The target was a YitH/HolE acetyltransferase (GNAT) domain-containing protein from a Rhodospirillales bacterium. Its binding site combined strands that offered backbone hydrogen bonds with neighboring helices and loops bearing both hydrophobic and charged side chains.

Target sequence: MLEKFDPSEIIEKDRKIFGGDRRTIIESLIERSSEFAAVAENNGGFLLGRDGRTATHIGPISANSPKTAIALLNHALTTLSGTVFIDACNHQNKFIVQLEKYGFRRQRPFLRMAKGYTNKLGQPEKMFAMAGPELG

The starting design was a 93-residue minibinder with one strand followed by three helices.

Starting sequence: QPLLAFAPPGAPPVPQPAPALIANGRKPLKDLQKQLSKERGRPLTPEEVAEIAEAELRKETAEFLREVLRRMREEGTASPESFEYYRQALESI

In silico complex, binder last:
Amino acid sequence: MLEKFDPSEIIEKDRKIFGGDRRTIIESLIERSSEFAAVAENNGGFLLGRDGRTATHIGPISANSPKTAIALLNHALTTLSGTVFIDACNHQNKFIVQLEKYGFRRQRPFLRMAKGYTNKLGQPEKMFAMAGPELG
Amino acid sequence: QPLLAFAPPGAPPVPQPAPALIANGRKPLKDLQKQLSKERGRPLTPEEVAEIAEAELRKETAEFLREVLRRMREEGTASPESFEYYRQALESI
Repeated sequence: MLEKFDPSEIIEKDRKIFGGDRRTIIESLIERSSEFAAVAENNGGFLLGRDGRTATHIGPISANSPKTAIALLNHALTTLSGTVFIDACNHQNKFIVQLEKYGFRRQRPFLRMAKGYTNKLGQPEKMFAMAGPELG
Repeated sequence: QPLLAFAPPGAPPVPQPAPALIANGRKPLKDLQKQLSKERGRPLTPEEVAEIAEAELRKETAEFLREVLRRMREEGTASPESFEYYRQALESI
């Protein structure tokens, strides 16, 4: 667990990649994922999430490359001991293949983003997992 | 069908989330299955266990969004558009 990472760096990187300002979401997720959250060196990416009673939800995962996203995932999975949900981005084929190798299965129901991506300023190639269908 | 945002011609496609996934290769569901089966008073299948966990995650997402919306209102730092976006997200749960 990295207690020394700077929330402002995560917030700004998320703003550029997501394509919108969701500072309050990111701050709240940092608070809820302090045990397993991670940042990559040289501002290369971050992983946040939320604990729950029966499972942990991992997301968002944003990174400059699939290799970095997978490294962030590996850190979280090494730290966590229970059931995990991830809303992986459909366009990230290497990341999804890795999830399947780790034994992840698709689960119903599917929820889809309806509004958040009218923002054309994001960098979807750097998005690997969503904070959730409701959150982006 | 879910509503999708319109994008101009030639814009890159907006990502859609994959379905939620459960890691079953490293962290077996046996402890969770035992806990939930006891709570329900009967043996549960792995599929039922996953469905219950997902439903609880949805409830916890709603509580998370209620707190976020409260913070946005109290801090006054979110735009009206951002507040309305997450208010509608909460309503969709």

All structures and binding outcomes described here were computed, and none was measured in an experiment. Each trial made one or two replacements in the best design up to that point, called the parent sequence, and replacements were carried forward only when the calculation favored them.

Trial 1, P19V in the binder's strand, left the modelled interface about as good as before. Pro19 had only grazed target Asp87, Asn90 and Arg106. Valine, which has the backbone NH that proline lacks, formed a main-chain hydrogen bond with target Ala88 and rested against Ile96 and Arg106. The binder shifted, and its Gln16 paired with the backbone of target Arg112. These additions brought no net advantage, so the proline stayed.

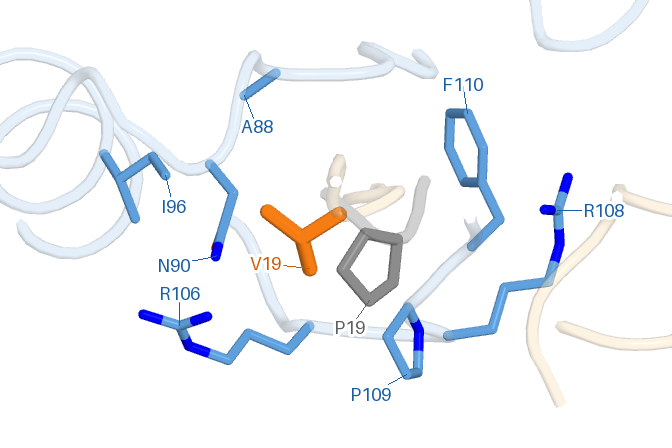
P19V is shown near target Ala88, Asn90, Ile96 and Arg106, with the old side chain in gray, the new one in orange and target residues in blue. Here and below, any dashes link polar atoms that lie close in one sampled model; the text goes by what most predictions agree on, which may be fewer bonds.

In trial 2, the calculation was indifferent to L57F in the second helix. Leu57 had lain against target His57 and Phe85, whereas the larger phenylalanine met His57 and Arg50 in a shifted pose. One set of packing partners had apparently been exchanged for another of similar value.

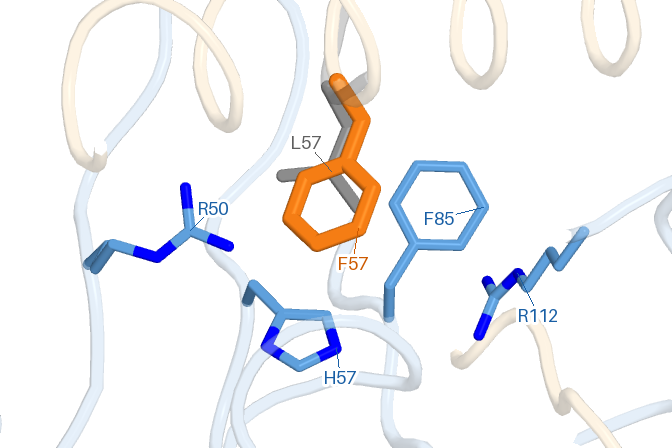
L57F is shown with target Arg50, His57, Phe85 and Arg112.

Trial 3 placed A20S in the strand, with no appreciable effect on predicted binding. Ala20 had been at the edge of contact with several target residues, including Asp87 and Gln107, and serine found no lasting partner. The binder moved and its Tyr86 gained a hydrogen bond to the backbone of target Leu135, but the new hydroxyl itself seemed to offer nothing.

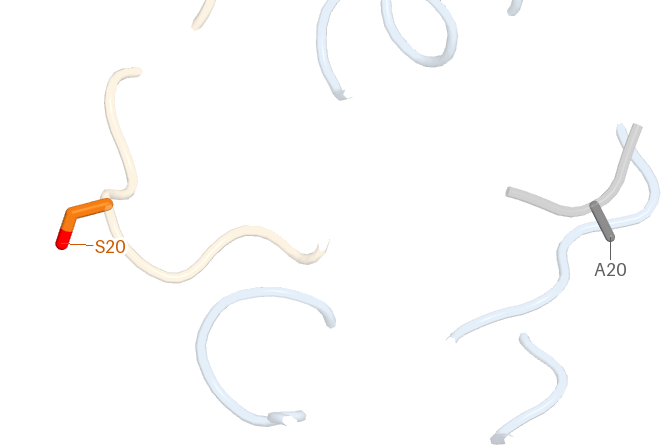
A20S is shown with the old binder laid onto the new pose.

The pair L4D/E56Q, in trial 4, was neither favored nor disfavored. In the binder's opening loop, Leu4 had brushed target Ala114, and aspartate lay against Lys115 instead. In the second helix, glutamine kept contact with target Arg53 but gave up the salt bridge made by Glu56. Either that bridge mattered little or other changes, such as a new hydrogen bond from binder Glu54 to target Gln107, offset its loss.

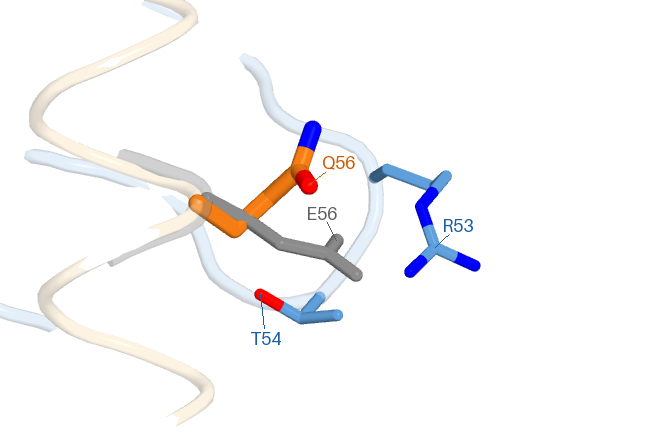
E56Q is shown beside target Arg53 and Thr54.

Trial 5, I22N in the strand, came out level with the parent sequence. Ile22 had been loosely associated with a target patch that included Val84, Phe85 and Phe104. After a shift in pose, asparagine only skimmed target Ser81. The isoleucine was probably too poorly seated at this stage for its removal to cost much.

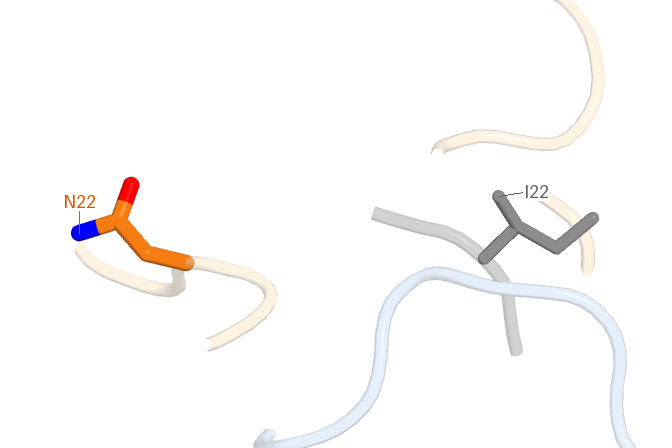
I22N is shown with the earlier binder superimposed on the new pose.

With R71H in the second helix, trial 6, the modelled interface deteriorated. Arg71 had formed salt bridges with target Glu27 and Glu31, hydrogen-bonded to Ser28 and leaned on Thr24. Histidine, shorter and mostly uncharged, scarcely reached Thr24 and Ser28. The pose changed, and a new salt bridge from binder Glu67 to target Arg32 did not make up the difference. This acidic face of the target helix appeared to need the reach and charge of arginine.

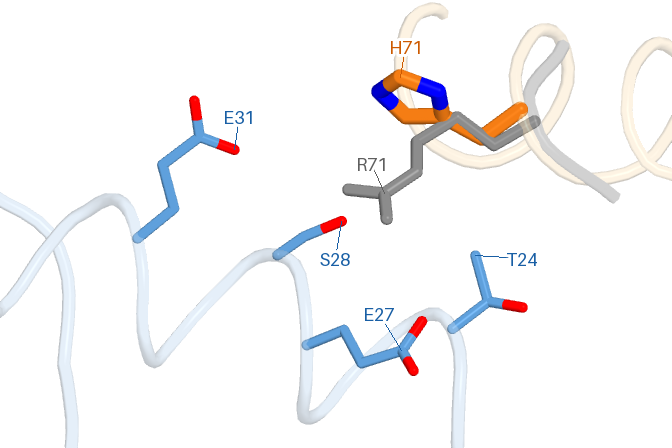
R71H is shown with target Thr24, Glu27, Ser28 and Glu31.

Trial 7 introduced P15V at the start of the strand and left the prediction essentially unchanged. Proline had made glancing contact with target Tyr117, and valine made equally slight contact with Tyr117 and Thr118. In this arrangement, the new hydrophobic side chain seemed to have no surface to settle against.

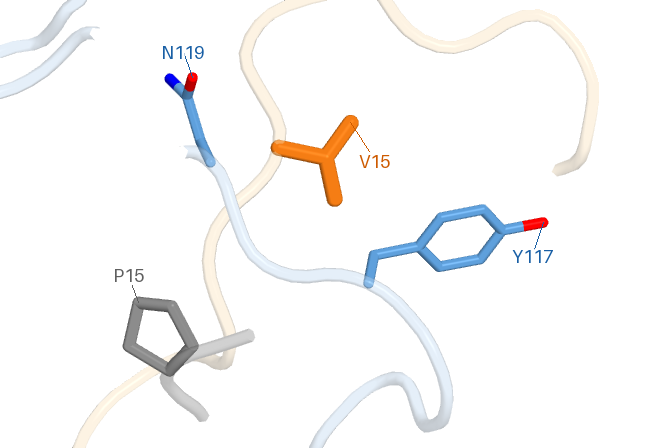
P15V is shown near target Tyr117 and Asn119, with the old binder laid onto the new pose.

In trial 8, A18P/Q88S also made no clear difference. The backbone of Ala18, in the strand, had hydrogen-bonded to target Asn90. Proline lost that bond but lay against target Phe110, which may have been an even trade. Position 88, in the binder's third helix, had no persistent target contact as either glutamine or serine.

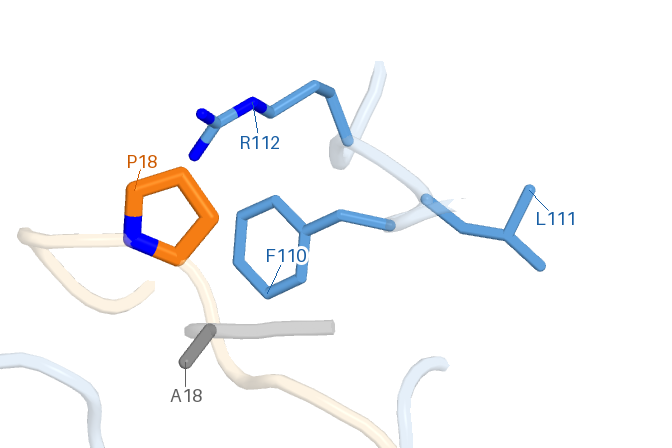
A18P is shown near target Phe110, Leu111 and Arg112, with the old binder overlaid on the new pose.

The calculation showed no preference for E54Q, the second-helix replacement of trial 9. Glu54 had hovered near target Phe85, Gln107 and Arg108. Neutral glutamine settled against Phe85, and binder Ala23 came into contact with target Val84, but the added packing was evidently worth little. The starting design remained the parent sequence.

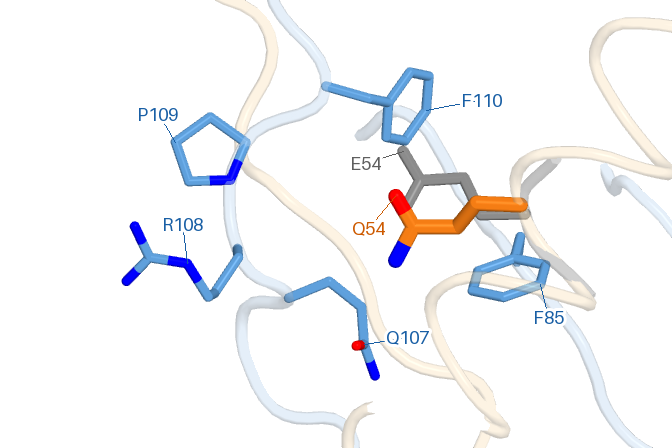
E54Q is shown with target Phe85, Gln107 and Arg108.

Trial 10 made the strand replacements A20R/A23G, and the modelled interface improved. Both alanines had been marginal contacts. In a shifted pose, Arg20 formed a salt bridge with target Asp87, lay along Phe85 and Gln107, and paired with the backbone of Gln107. Gly23 made a main-chain hydrogen bond with target Val84, while binder Ile22 met target Thr83. Arginine plausibly suited this spot because its long side chain could cross an aromatic surface and end at a carboxylate, and glycine may have let the strand approach more closely. This trial alone could not divide the credit, and both replacements entered the parent sequence.

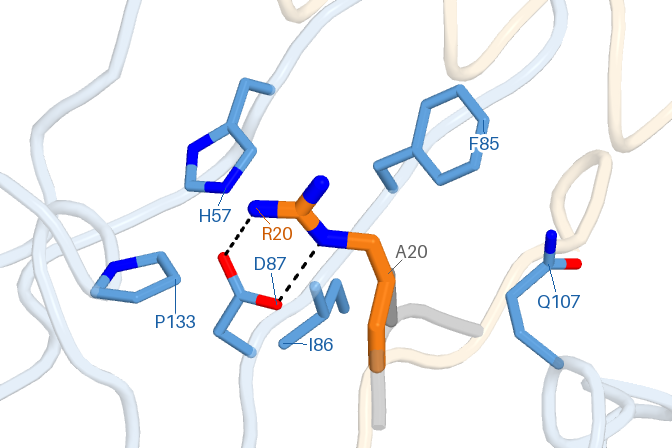
A20R is shown among target His57, Phe85, Asp87 and Gln107.

P12E/L32F, in trial 11, performed about as well as the new parent sequence. Pro12, in the opening loop, had rested on target Phe18, whereas glutamate only approached Tyr117 and Lys120. In the first helix, Leu32 had touched target Thr54 and Thr83, and phenylalanine retained only Thr54. The tolerance of these losses suggested that neither binder position was a main support.

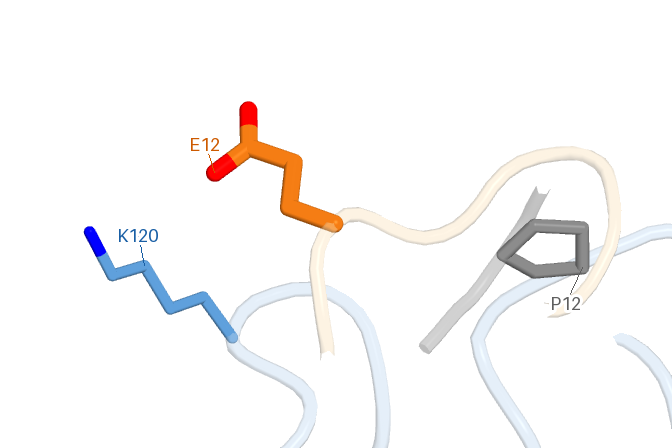
P12E is shown near target Lys120, with the old binder laid onto the new pose.

In trial 12, G25L/L65R was strongly disfavored by the calculation. Gly25, in the loop after the strand, had made little contact, while leucine reached target Leu77, Leu80, Ser81 and Val84 and paired with the backbone of Gly82. In the second helix, Leu65 had lain against target Leu135, and arginine instead formed a salt bridge with Glu134. Packing was lost between binder Thr61 and target Glu134, binder Ala18 and target Ala88, and binder Leu29 and target Thr83. A charge may have been costly in a hydrophobic position, or the loop may have needed the flexibility of glycine. The effects were not separated, and the contacts alone did not explain so large a decline.

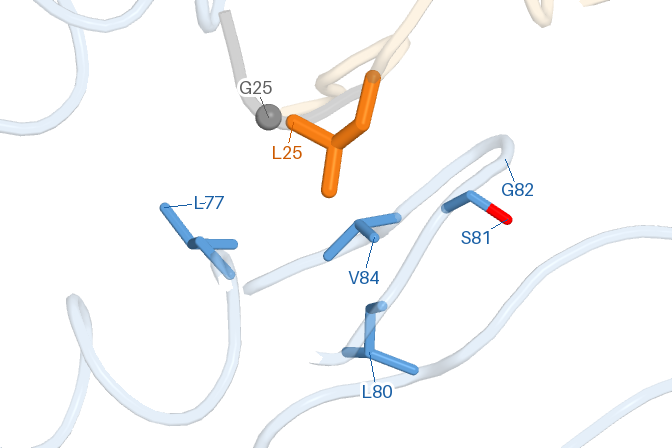
G25L is shown with target Leu77, Leu80, Ser81, Gly82 and Val84.

Trial 13, L32P in the first helix, was neutral in the calculation. Proline gave up the leucine's contacts with target Thr54 and Thr83, and the salt bridge from binder Glu39 to target Arg53 disappeared. Meanwhile, binder Gly25 and Arg26 gained hydrogen bonds to target Gly82 and Asn74, respectively. Proline usually disturbs a helix, so either this helix contributed little or the adjoining loop compensated.

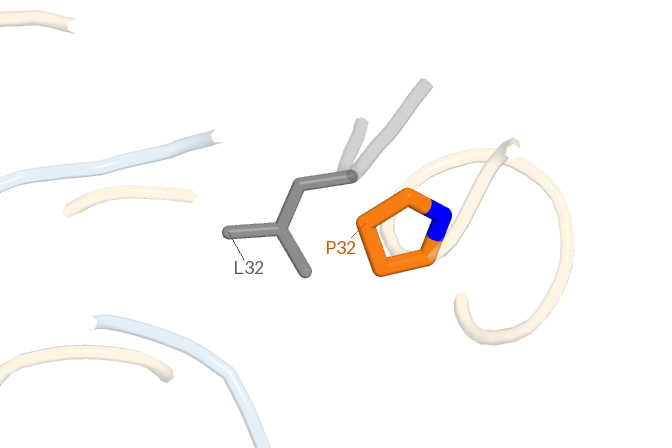
L32P is shown with the previous binder superimposed on the new pose.

The modelled interface deteriorated in trial 14 with F64Y/R71N, both in the second helix. Phe64 had nestled among target Ser28, Leu29, Arg32, Arg50 and Leu135. Tyrosine hydrogen-bonded to the backbone of target Ile25 but lost Arg50 and Leu135, and the binder shifted. Asn71 held no stable contact, forfeiting the arginine's salt bridges to target Glu27 and Glu31 and its hydrogen bond to Ser28. Given the result for R71H, losing the arginine was a likely contributor, although the effect of tyrosine alone remained unknown.

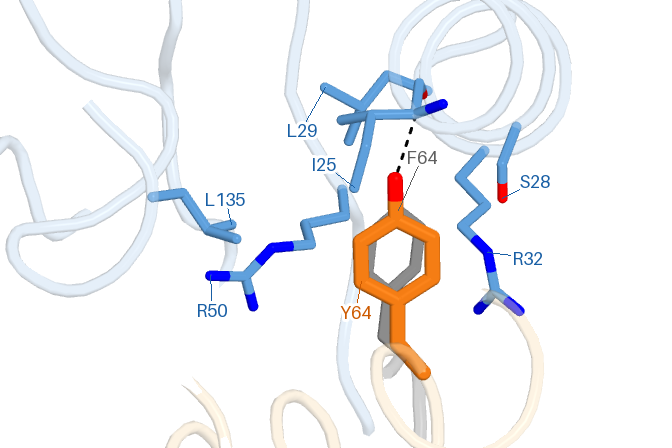
F64Y is shown among target Ile25, Ser28, Leu29, Arg32, Arg50 and Leu135.

Trial 15 put G23N in the strand and produced neither gain nor loss. Asparagine preserved the main-chain bond with target Val84, added hydrogen bonds to the backbones of Gly82 and Val84, and touched Thr83 and Phe104. Binder Ala18 and Leu29 lost some packing. Position 23 therefore did not appear to require the smallness of glycine, but Gly23 stayed in the parent sequence.

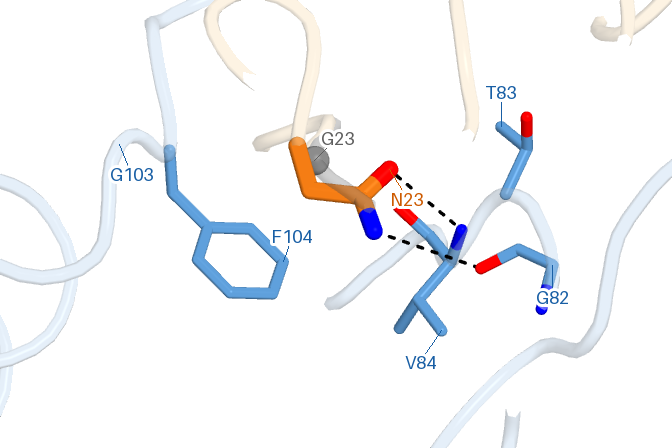
G23N is shown with target Gly82, Thr83, Val84 and Phe104.

Trial 16 repeated P19V in the strand, and the calculation favored it. Pro19 had rested on target Phe110. Val19 used its backbone to hydrogen-bond with target Ala88 and Asn90, and it lay against Arg106. Its neighbors Pro17 and Ala18 gained main-chain bonds with target Asn90 and Phe110, respectively, although some packing was lost elsewhere. The same replacement had been neutral in trial 1, before A20R/A23G. That pair had probably positioned the strand so that removing the proline could usefully extend its pairing. Val19 was carried forward.

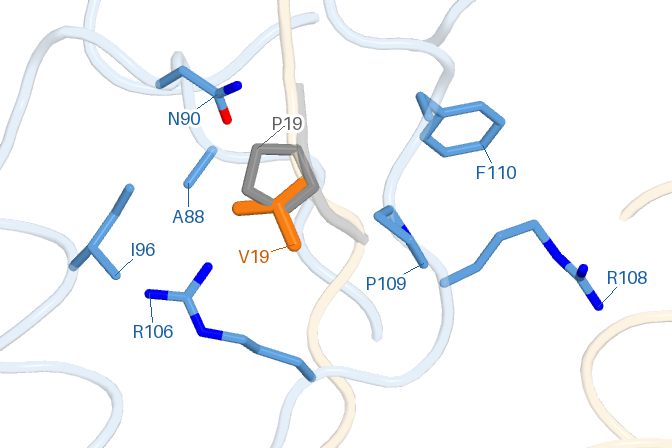
P19V is shown with target Ala88, Asn90, Arg106 and Phe110.

I22Y/F64V was disfavored in trial 17. In the strand, tyrosine kept the isoleucine's backbone bond with target Arg105 and its contacts with Phe85 and Gln107, while trading packing against Thr83 for Arg105. The change in the second helix was greater. Of the broad target pocket occupied by Phe64, valine reached only Arg32, and binder Tyr86 also lost contact with target Leu135. New salt bridges from binder Glu47 and Glu51 to target Arg105 and Arg108 did not compensate. An underfilled pocket was the more evident explanation, though a cost from Tyr22 could not be excluded.

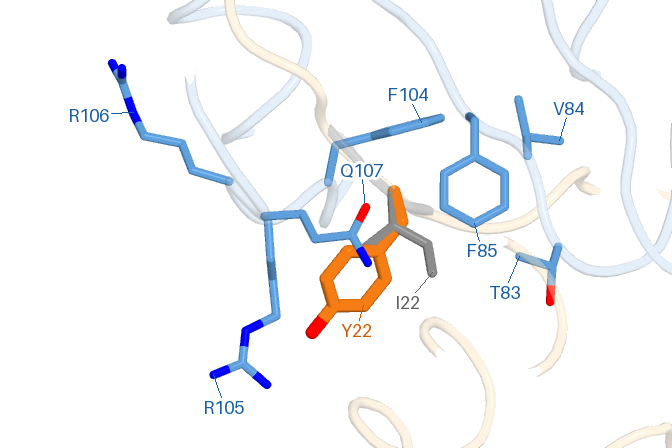
I22Y is shown with target Thr83, Phe85, Arg105 and Gln107.

In trial 18, R20A restored the strand's original alanine, and the modelled interface deteriorated. Ala20 retained main-chain bonds with target Gln107 and Arg108 and touched Arg108, but the salt bridge to Asp87 and the packing against Phe85 were gone. Because the backbone pairing survived, and even grew at binder Gln16, this single replacement pointed to a contribution from the arginine side chain itself. Arg20 was retained.

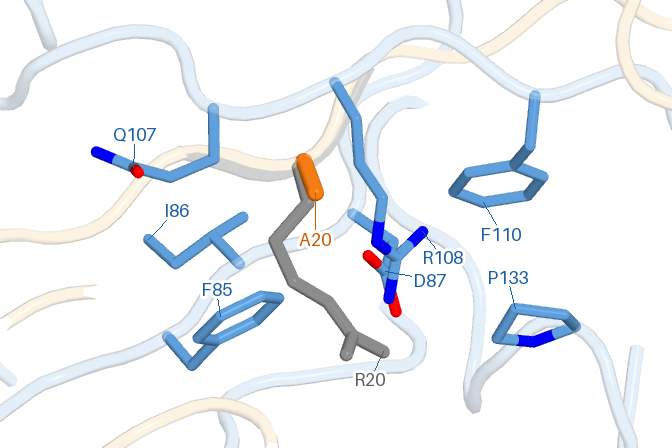
R20A is shown with target Phe85, Asp87, Gln107 and Arg108.

Trial 19 introduced P15V/P46L, which improved the modelled interface. At the start of the strand, Pro15 had lacked a consistent partner, whereas valine lay against target Leu111. In the second helix, Leu46 made firm contact with target Arg105, which proline had only grazed. Binder Val14 and Gln16 gained main-chain bonds with target Ala114 and Arg112, and binder Pro13 met target Met113. P15V alone had been neutral in trial 7, so the gain could have reflected the better-seated strand, the new leucine or both. Both replacements were kept.

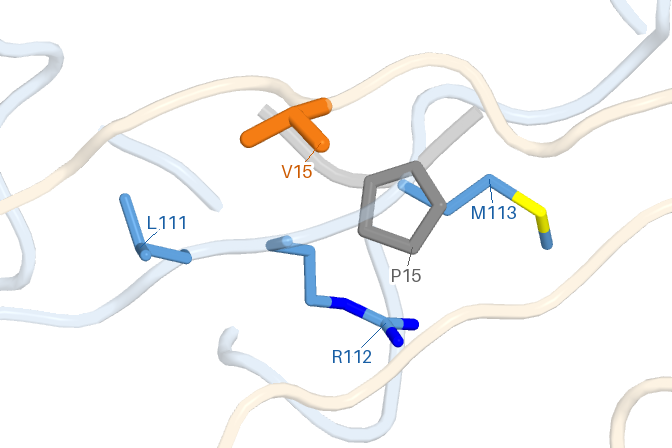
P15V is shown near target Leu111, Arg112 and Met113, with the old binder laid onto the new pose.

The best design overall thus carried P15V/P19V/A20R/A23G/P46L. The calculation favored it over the starting design by a large margin, and its interface was predicted with confidence.

Final sequence: QPLLAFAPPGAPPVVQPAVRLIGNGRKPLKDLQKQLSKERGRPLTLEEVAEIAEAELRKETAEFLREVLRRMREEGTASPESFEYYRQALESI

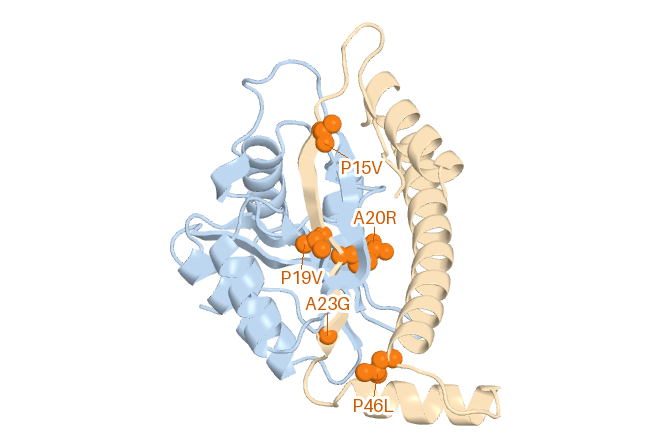
The whole final complex is shown with the target in pale blue, the binder in pale orange and the side chains that differ from the start as orange spheres.

Against this target, the predictions favored an extended binder segment, from about position 14 to 23, whose backbone paired with target Val84 to Asn90 on one side and Arg105 to Ala114 on the other. Position 20 called for a long, positive side chain that could cross target Phe85 and reach Asp87. With Arg20 and Gly23 present, valine was preferred to proline at position 19, while position 23 accepted glycine or asparagine. Hydrophobic Leu21 and Ile22 supplied further packing in the final binder. Valine at 15 and leucine at 46, facing target Leu111 and Arg105, were favored as a pair.

Along the binder's second helix, the predictions favored arginine at position 71, opposite the acidic target Glu27 and Glu31. On the less direct evidence of paired replacements, they also supported keeping phenylalanine at 64 and leucine at 65 near target Leu135, and glycine in the loop at 25. The changes to avoid were shortening and neutralizing Arg20 or Arg71, combining a bulky residue at 25 with a charge at 65, and probably shrinking Phe64. Binder positions 12, 32, 54, 56 and 57 tolerated the replacements tried. Added contacts alone did not ensure better predicted binding, and the favored designs were those that extended the strand pairing while preserving the charged and hydrophobic anchors.